User: The target is a response regulatory domain-containing protein from Azospirillaceae.

Target sequence: MNILLVEDEALIAMEQQLYLEEAGHSVTGPATHAAAALTMAASRRHDLALVDVHLARDTNGIMVARELTGMGVPCLFVTSHPEEAQASGYGLGCLIKPFSQEELTRSVELALEIAAGRQAALAPASAPPRNLLLFG

Starting nanobody sequence: EVQLVESGGGVVQPGGSLRLSCAASGFTIRYSNMYWYRQAAGIERELIAAISNQGDMAYVDSVKGRFTISRDNSENTMYLQMNSLRAEDTGLYYCATMQPRSDGKGKVYWGQGTLVTVSS

Modelled complex:
């Protein structure tokens, strides 16, 4: 799957990229601000964008997600405080910081299933990660 | 076949300097993101520096301005220059990279680690 990272903290973005690539995904970015995110989103197809709500001081990740949604790119938010993202009406959900590598990977894979229109099976094999708040 | 071998650790006084090396084999570091982690006793391993396949460098705040990551593509070796060392820099330092496997998934490869002790 092709994942766009929108994250202004370069070390965080590189570690998230490492985890997602280990799970078999391709990663574009990091995009540190809105113009970069939109340029990267236009350059190739992305199956999901992982969007940090708190970007560089003058960039709001919720506004980036609005723009990406308008381009047909599904978004999953990343934040310590999900209230603003949940109230926005954009994105599939929110991965709440702090989270583990496993929580990141499982949350992204579940978000990809939802974005593809495949309803998560009601199978009891696994619950969503505790840090994943799906909007809905 | 993919191997990472760290070296250059040792004992140093506060304010001192060390240069760590990560010699890579089985892949070409030019095309890879490369990472330095450290692990203090009783603490989970933490990412402290990285260099991208494009040469972009990133650091955790606690080492910014003191540590410099670099690589020499002709020697297939990554470095960590550590200056102004502090007691809290004591720990085991690892290099890491992700490489593709034959099944199409990535695998993270780790070195054995090199010990840095900053004694006051």
């Amino acid at each position: 799957m092709n994942i766009l990272l929108v994250e202004d903290e370069a070390l965080i973005a590189m570690e998230q990229q490492l985890y997602l690539e280990e799970a078999g995904h391709s990663v574009t970015g990091p995009a540190t601000h809105a113009a970069a995110a939109l340029t990267m989103a236009a350059s190739r197809r992305h199956d999901l964008a992982l969007v940090d709500v708190h970007l560089a001081r003058d960039t709001n990740g919720i506004m980036v997600a609005r723009e990406l949604t308008g381009m047909g790119v599904p978004c999953l938010f990343v934040t310590s405080h999900p209230e603003e993202a949940q109230a926005s009406g954009y994105g599939l959900g929110c991965l709440i910081k702090p989270f583990s590598q496993e929580e990141l990977t499982r949350s992204v894979e579940l978000a990809l299933e939802i974005a593809a229109g495949r309803q998560a099976a009601l199978a009891p094999a696994s619950a969503p990660p505790r840090n994943l708040l799906l909007f809905g | 076949e993919v191997q990472l071998v760290e070296s250059g650790g040792g004992v140093v006084q506060p304010g001192g300097s060390l240069r760590l090396s990560c010699a890579a084999s089985g892949f070409t570091i030019r095309y890879s993101n490369m990472y330095w982690y450290r692990q203090a006793a009783g603490i989970e391993r933490e990412l402290i520096a990285a260099i991208s396949n494009q040469g972009d460098m990133a650091y955790v705040d606690s080492v910014k301005g003191r540590f410099t990551i670099s690589r020499d593509n002709s020697e297939n070796t990554m470095y960590l220059q550590m200056n102004s060392l502090r007691a809290e820099d004591t720990g085991l330092y690892y290099c890491a990279t992700m490489q593709p496997r034959s099944d199409g998934k990535g695998k993270v490869y780790w070195g054995q680690g090199t010990l840095v002790t900053v004694s006051s």

Reply: Every structure and every effect on binding described here comes from computation, not from an experiment.

User: Numbering sequentially along each chain, the first step is G106K in the binder's CDR3, where Gly106 only grazes the target's Glu21 and Glu22. What happens?

Reply: Predicted binding is much stronger, and this variant becomes the baseline for the next substitution. Lys106 just brushes Glu21, while the binder's Met98 gains packing against target Glu22. A positive charge near two glutamates may help, but such light contacts don't explain the size of the gain.

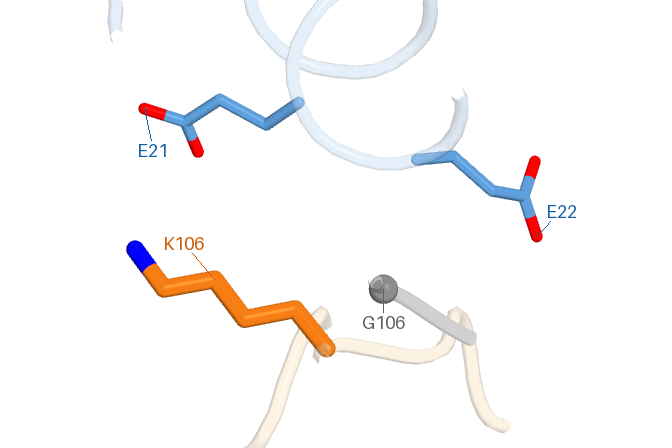
G106K beside target Glu21 and Glu22, with the old side chain in gray, the new one in orange and target residues in blue. Dashes in these pictures mark polar contacts in a single prediction; the description keeps to bonds found in a majority of the models.

User: In CDR1, the binder's Tyr35 lies against the target's Met14 and Leu18. What does Y35G do?

Reply: Computed binding goes down sharply, so Tyr35 stays. The variant cannot be placed on the target with confidence, which leaves its contacts unknown. Removing the ring probably takes away a broad cover for two hydrophobic side chains.

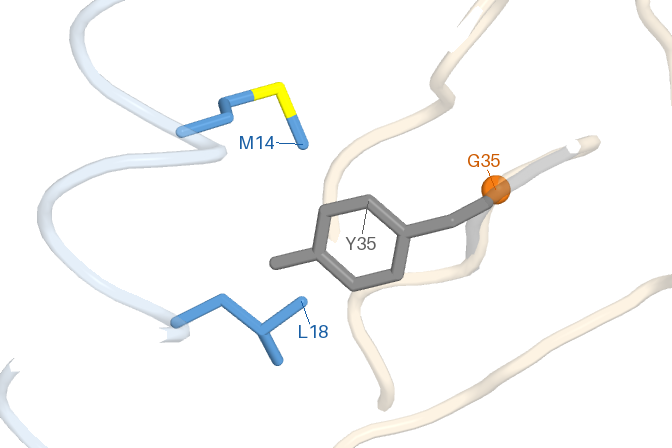
Y35G, laid onto the earlier design's pose, with target Met14 and Leu18.

User: Val108 in CDR3 rests on the target's Leu18 and Glu22. How does V108N fare?

Reply: It is predicted to be strongly deleterious, and the baseline is unchanged. No reliable bound arrangement emerges. Asparagine is close to valine in size, so the likely problem is a polar amide where target Leu18 favors a hydrocarbon partner.

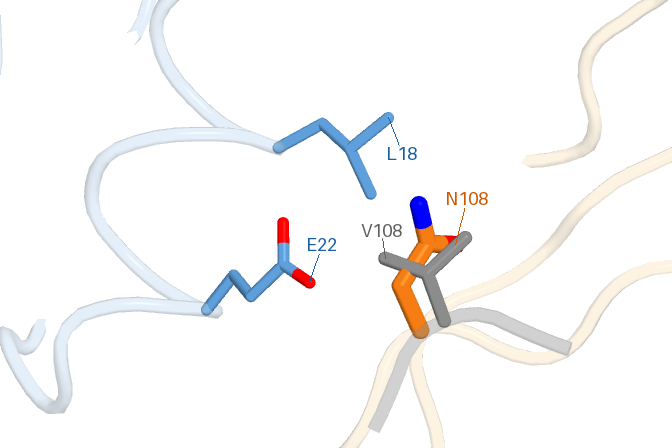
V108N with target Leu18 and Glu22.

User: What about V108I, replacing that same valine against the target's Leu18 and Glu22?

Reply: This variant is predicted to bind more tightly and becomes the baseline. Ile108 keeps both contacts, reaches target Tyr19 and makes a backbone hydrogen bond to Glu22. The binder's framework Tyr37 also gains a hydrogen bond to Tyr19. Isoleucine seems to fill more of the space while keeping valine's branching next to the backbone.

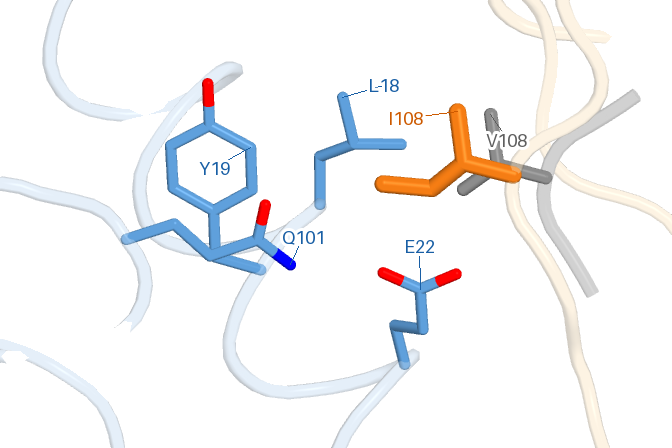
V108I with target Leu18, Tyr19, Glu22 and Gln101.

User: Back at the binder's Tyr35, which covers target Met14 and Leu18, what is the effect of Y35V?

Reply: The modelled interaction gets much weaker, and tyrosine is retained. Val35 still meets Leu18 but no longer Met14. Together with the glycine result, this suggests that a small hydrophobic group is not enough, and that the side chain must span both target residues.

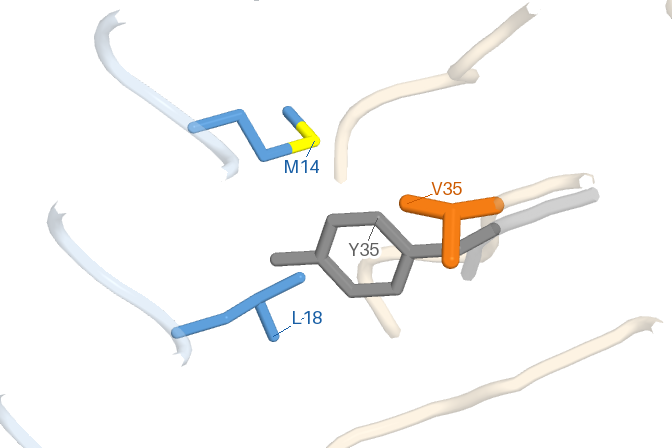
Y35V with target Met14 and Leu18.

User: Met98 in CDR3 contacts the target's Leu18, Glu21 and Glu22. How does M98L compare?

Reply: Computed binding goes up, so M98L joins the baseline. Leu98 touches the same residues, and the binder's Tyr35 picks up a hydrogen bond to the backbone of target Met14, a bond also seen in the starting design. Leucine is less flexible than methionine and may settle against the helix at a lower cost in lost motion.

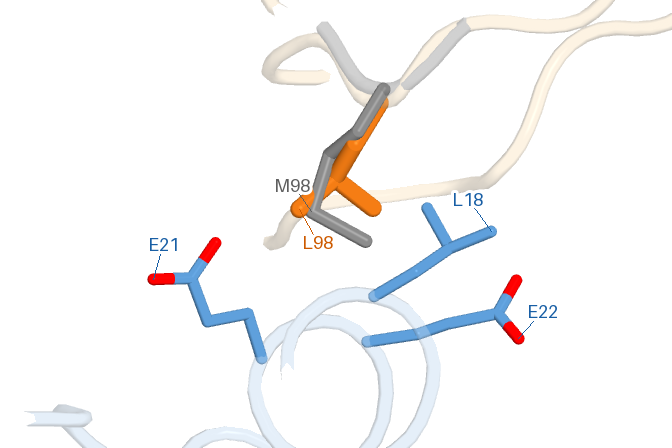
M98L with target Leu18, Glu21 and Glu22.

User: The binder's Leu98 now sits against target Leu18, Glu21 and Glu22. What follows from L98P?

Reply: Predicted binding is far weaker, and leucine stays. Pro98 keeps only the Leu18 contact. The binder's Lys106 gains packing and a salt bridge with target Glu21, but these do not make up the difference. Proline's short ring probably covers too little of the helix, and it may also distort the base of CDR3.

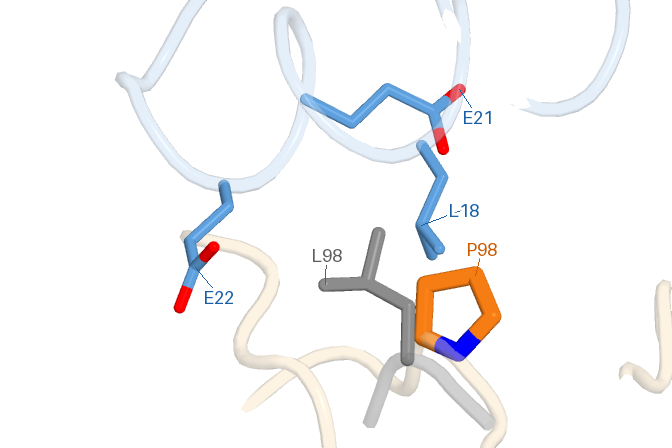
L98P with target Leu18, Glu21 and Glu22.

User: The binder's Ile108 touches target Leu18, Tyr19 and Glu22, with a backbone hydrogen bond to Glu22. What does I108L do?

Reply: The variant is predicted to bind more weakly and is set aside. Leu108 contacts only Leu18, and the binder's Tyr35 loses its hydrogen bond to target Met14. Since leucine and isoleucine are isomers, shape is the likely cause: moving the branch outward appears to spoil the fit.

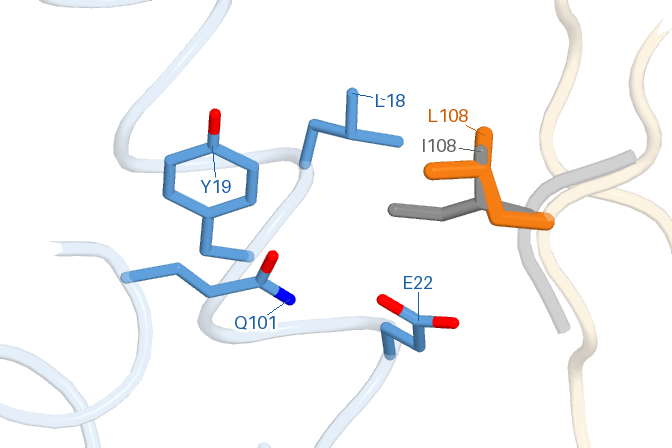
I108L with target Leu18, Tyr19, Glu22 and Gln101.

User: Tyr31 in CDR1 has no consistent contact with the target. What happens with Y31I?

Reply: It is predicted to be neutral, and the baseline keeps tyrosine. Ile31 makes no lasting contact either, which probably explains why the ring matters so much less here than at binder position 35.

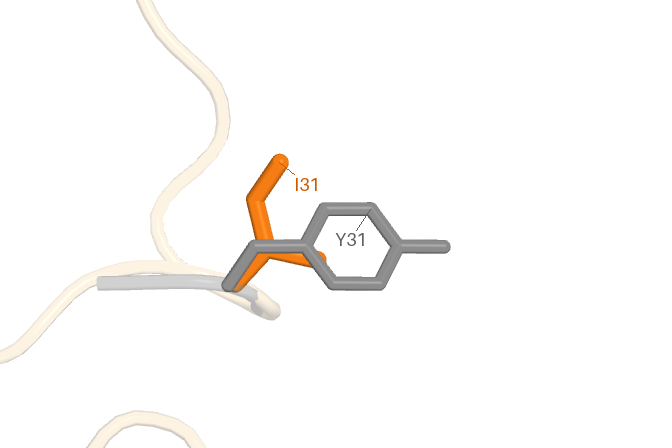
Y31I, with no target residue close enough to be drawn.

User: In the baseline, the binder's Lys106 lightly brushes target Glu21 and Glu22. How about K106N?

Reply: Computed binding stays about level, so lysine remains. Asn106 forms a hydrogen bond to the backbone of Glu21. An uncharged residue does about as well, so the earlier gain may owe more to replacing a flexible glycine than to adding charge, though the new bond could be compensating.

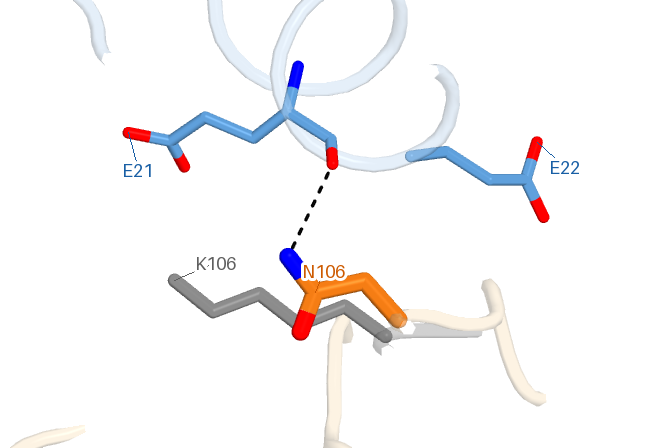
K106N with target Glu21 and Glu22.

User: What about T28A in CDR1, where Thr28 makes no stable contact with the target?

Reply: The modelled interaction is essentially unchanged, and the substitution is not carried forward. Ala28 also stays out of the interface, so the threonine hydroxyl seems to contribute little.

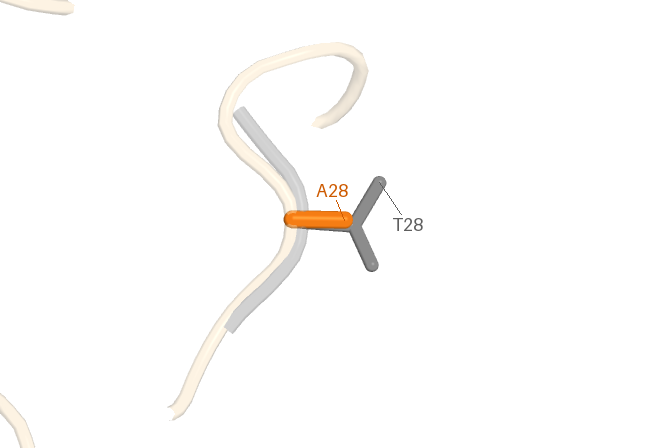
T28A, with no target residue near enough to show.

User: Met57 in CDR2 has no regular partner on the target. What does M57P bring?

Reply: Predicted binding is about the same, and methionine stays. Pro57 finds no partner either. Proline is apparently tolerated here, in contrast to binder position 98, where it replaces a side chain within the interface.

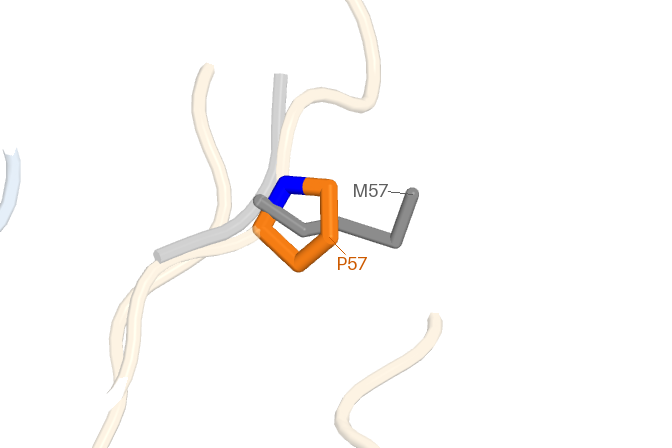
M57P, with no target residue within drawing range.

User: Ser52 in CDR2 just grazes the target's Met14. How does S52R turn out?

Reply: This step is predicted to be neutral, leaving the baseline as it is. Arg52 lies against Met14, while the binder's Tyr35 loses its hydrogen bond to that residue's backbone. The added packing and the lost bond may roughly cancel.

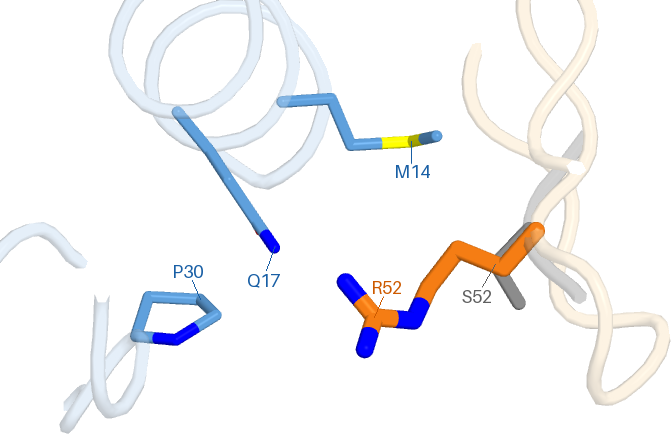
S52R with target Met14, Gln17 and Pro30.

User: And S52W, at the same serine on the edge of target Met14?

Reply: The modelled interaction gets weaker, so serine is kept. Trp52 presses on Met14, and the binder's Tyr35 again loses its hydrogen bond. Arginine produces the same changes, so the contacts don't explain the difference. A rigid indole may simply be harder to accommodate than a flexible chain.

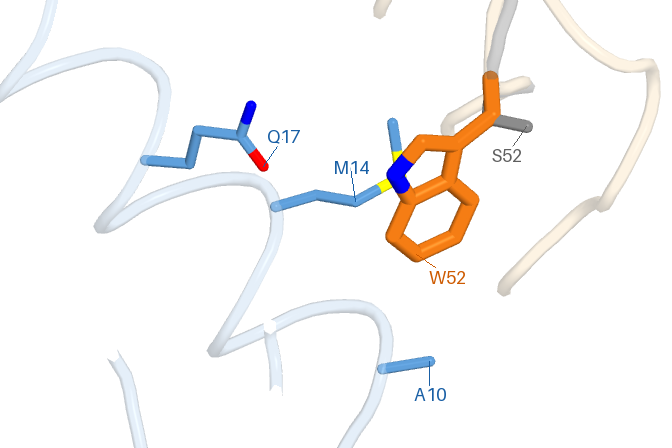
S52W with target Ala10, Met14 and Gln17.

User: Lys107 in CDR3 makes only glancing contact with the target's Glu22. What is the effect of K107R?

Reply: Computed binding hardly moves, and lysine stays. Arg107 skims Glu22 in the same way, as might be expected when one long, positive side chain replaces another at the rim.

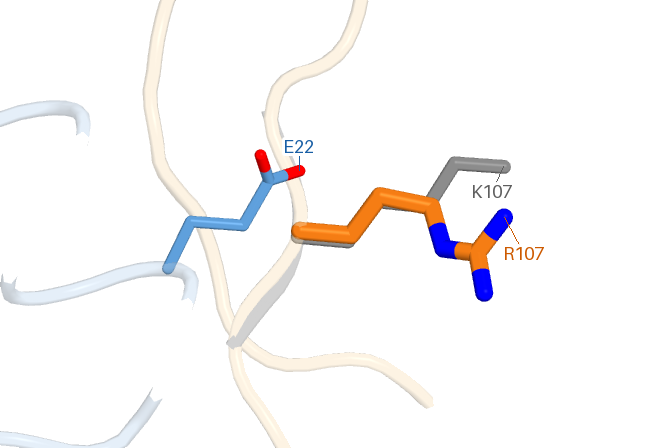
K107R with target Glu22.

User: Asn33 in CDR1 rests against the target's Met14. What does N33Q do?

Reply: It is predicted to be neutral and is not adopted. Gln33 still leans on Met14, and the extra methylene appears to add nothing useful.

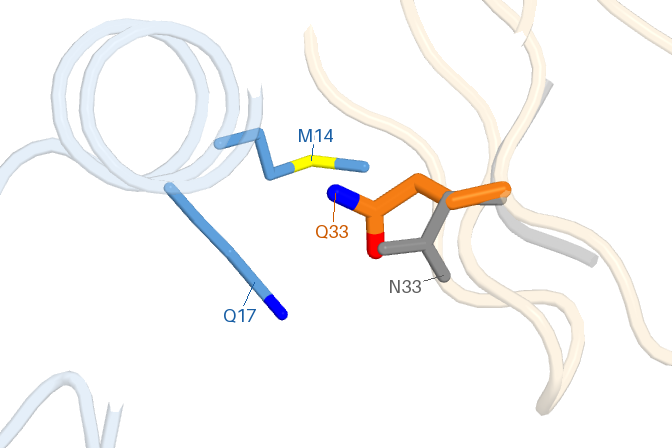
N33Q with target Met14 and Gln17.

User: Ala58 in CDR2 sits against the target's Ala10 and Leu11. How does A58K fare?

Reply: The substitution is predicted to be deleterious, so alanine remains. Lys58 keeps both contacts and the binder's Val60 now reaches Leu11, but the hydrogen bond from binder Tyr35 to target Met14 disappears. A long, charged side chain probably suits this nonpolar spot poorly and may shift the binder.

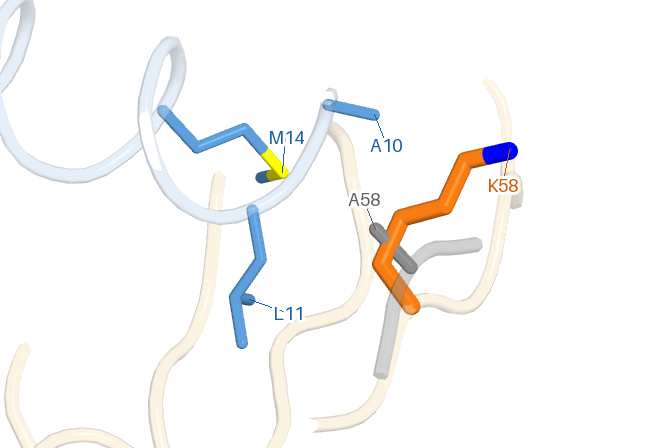
A58K with target Ala10, Leu11 and Met14.

User: Returning to the binder's Asn33, which contacts target Met14, what happens with N33S?

Reply: Predicted binding is little changed, and the baseline holds. Ser33 scarcely reaches Met14, and the binder's Tyr35 loses its hydrogen bond there. This suggests that close packing at position 33 is dispensable, and that losing this bond is not enough to explain the weaker predictions in other steps.

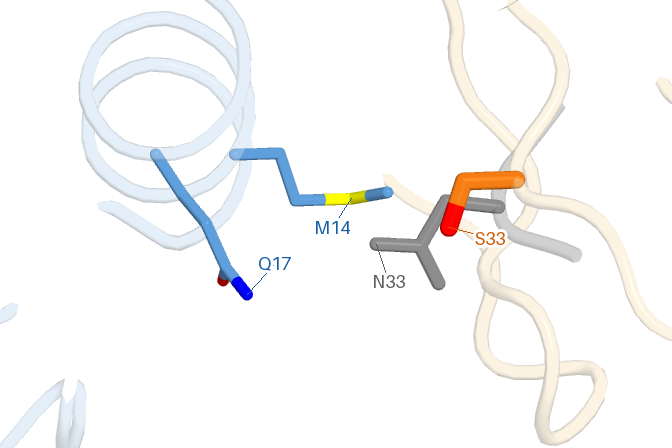
N33S with target Met14 and Gln17.

User: Which design comes out best overall?

Reply: It is the one carrying G106K, V108I and M98L. It is predicted to bind much more tightly than the starting nanobody, and its interface is modelled with confidence.

Final sequence: EVQLVESGGGVVQPGGSLRLSCAASGFTIRYSNMYWYRQAAGIERELIAAISNQGDMAYVDSVKGRFTISRDNSENTMYLQMNSLRAEDTGLYYCATLQPRSDGKKKIYWGQGTLVTVSS

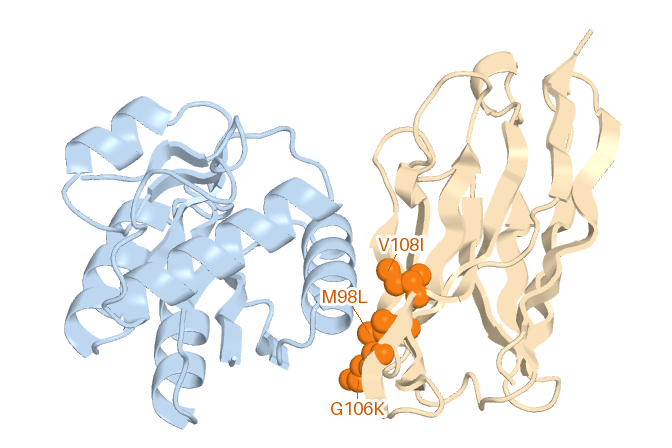
The whole final complex, with the target in pale blue, the binder in pale orange and the side chains that differ from the start as orange spheres.

User: What does this target want from a binder?

Reply: The predictions favor well-fitted hydrophobic cover for the target's helical surface around Leu11, Met14 and Leu18. At binder position 35 they favor the large ring of tyrosine, which spans Met14 and Leu18. In CDR3 they favor branched aliphatic side chains, with Leu98 against target Leu18, Glu21 and Glu22, and Ile108 against target Leu18, Tyr19 and Glu22. At binder position 106, lysine does much better than glycine, and asparagine serves about as well as lysine.

Further along the helix, the binder's small Ala58 suits target Ala10 and Leu11. In the final model, binder Tyr37 also hydrogen bonds to target Glu15, binder Leu47 meets target Leu11 and Glu15, and binder Ala50 touches target Met14, although no step tests those three positions.

On the binder, the predictions argue against shrinking Tyr35, placing asparagine or leucine at 108, or introducing proline at 98, tryptophan at 52 or lysine at 58. The substitutions tried at 28, 31, 33, 57 and 107 make little difference. Computed binding responds most consistently to the size and shape of the side chains surrounding the target's Leu18.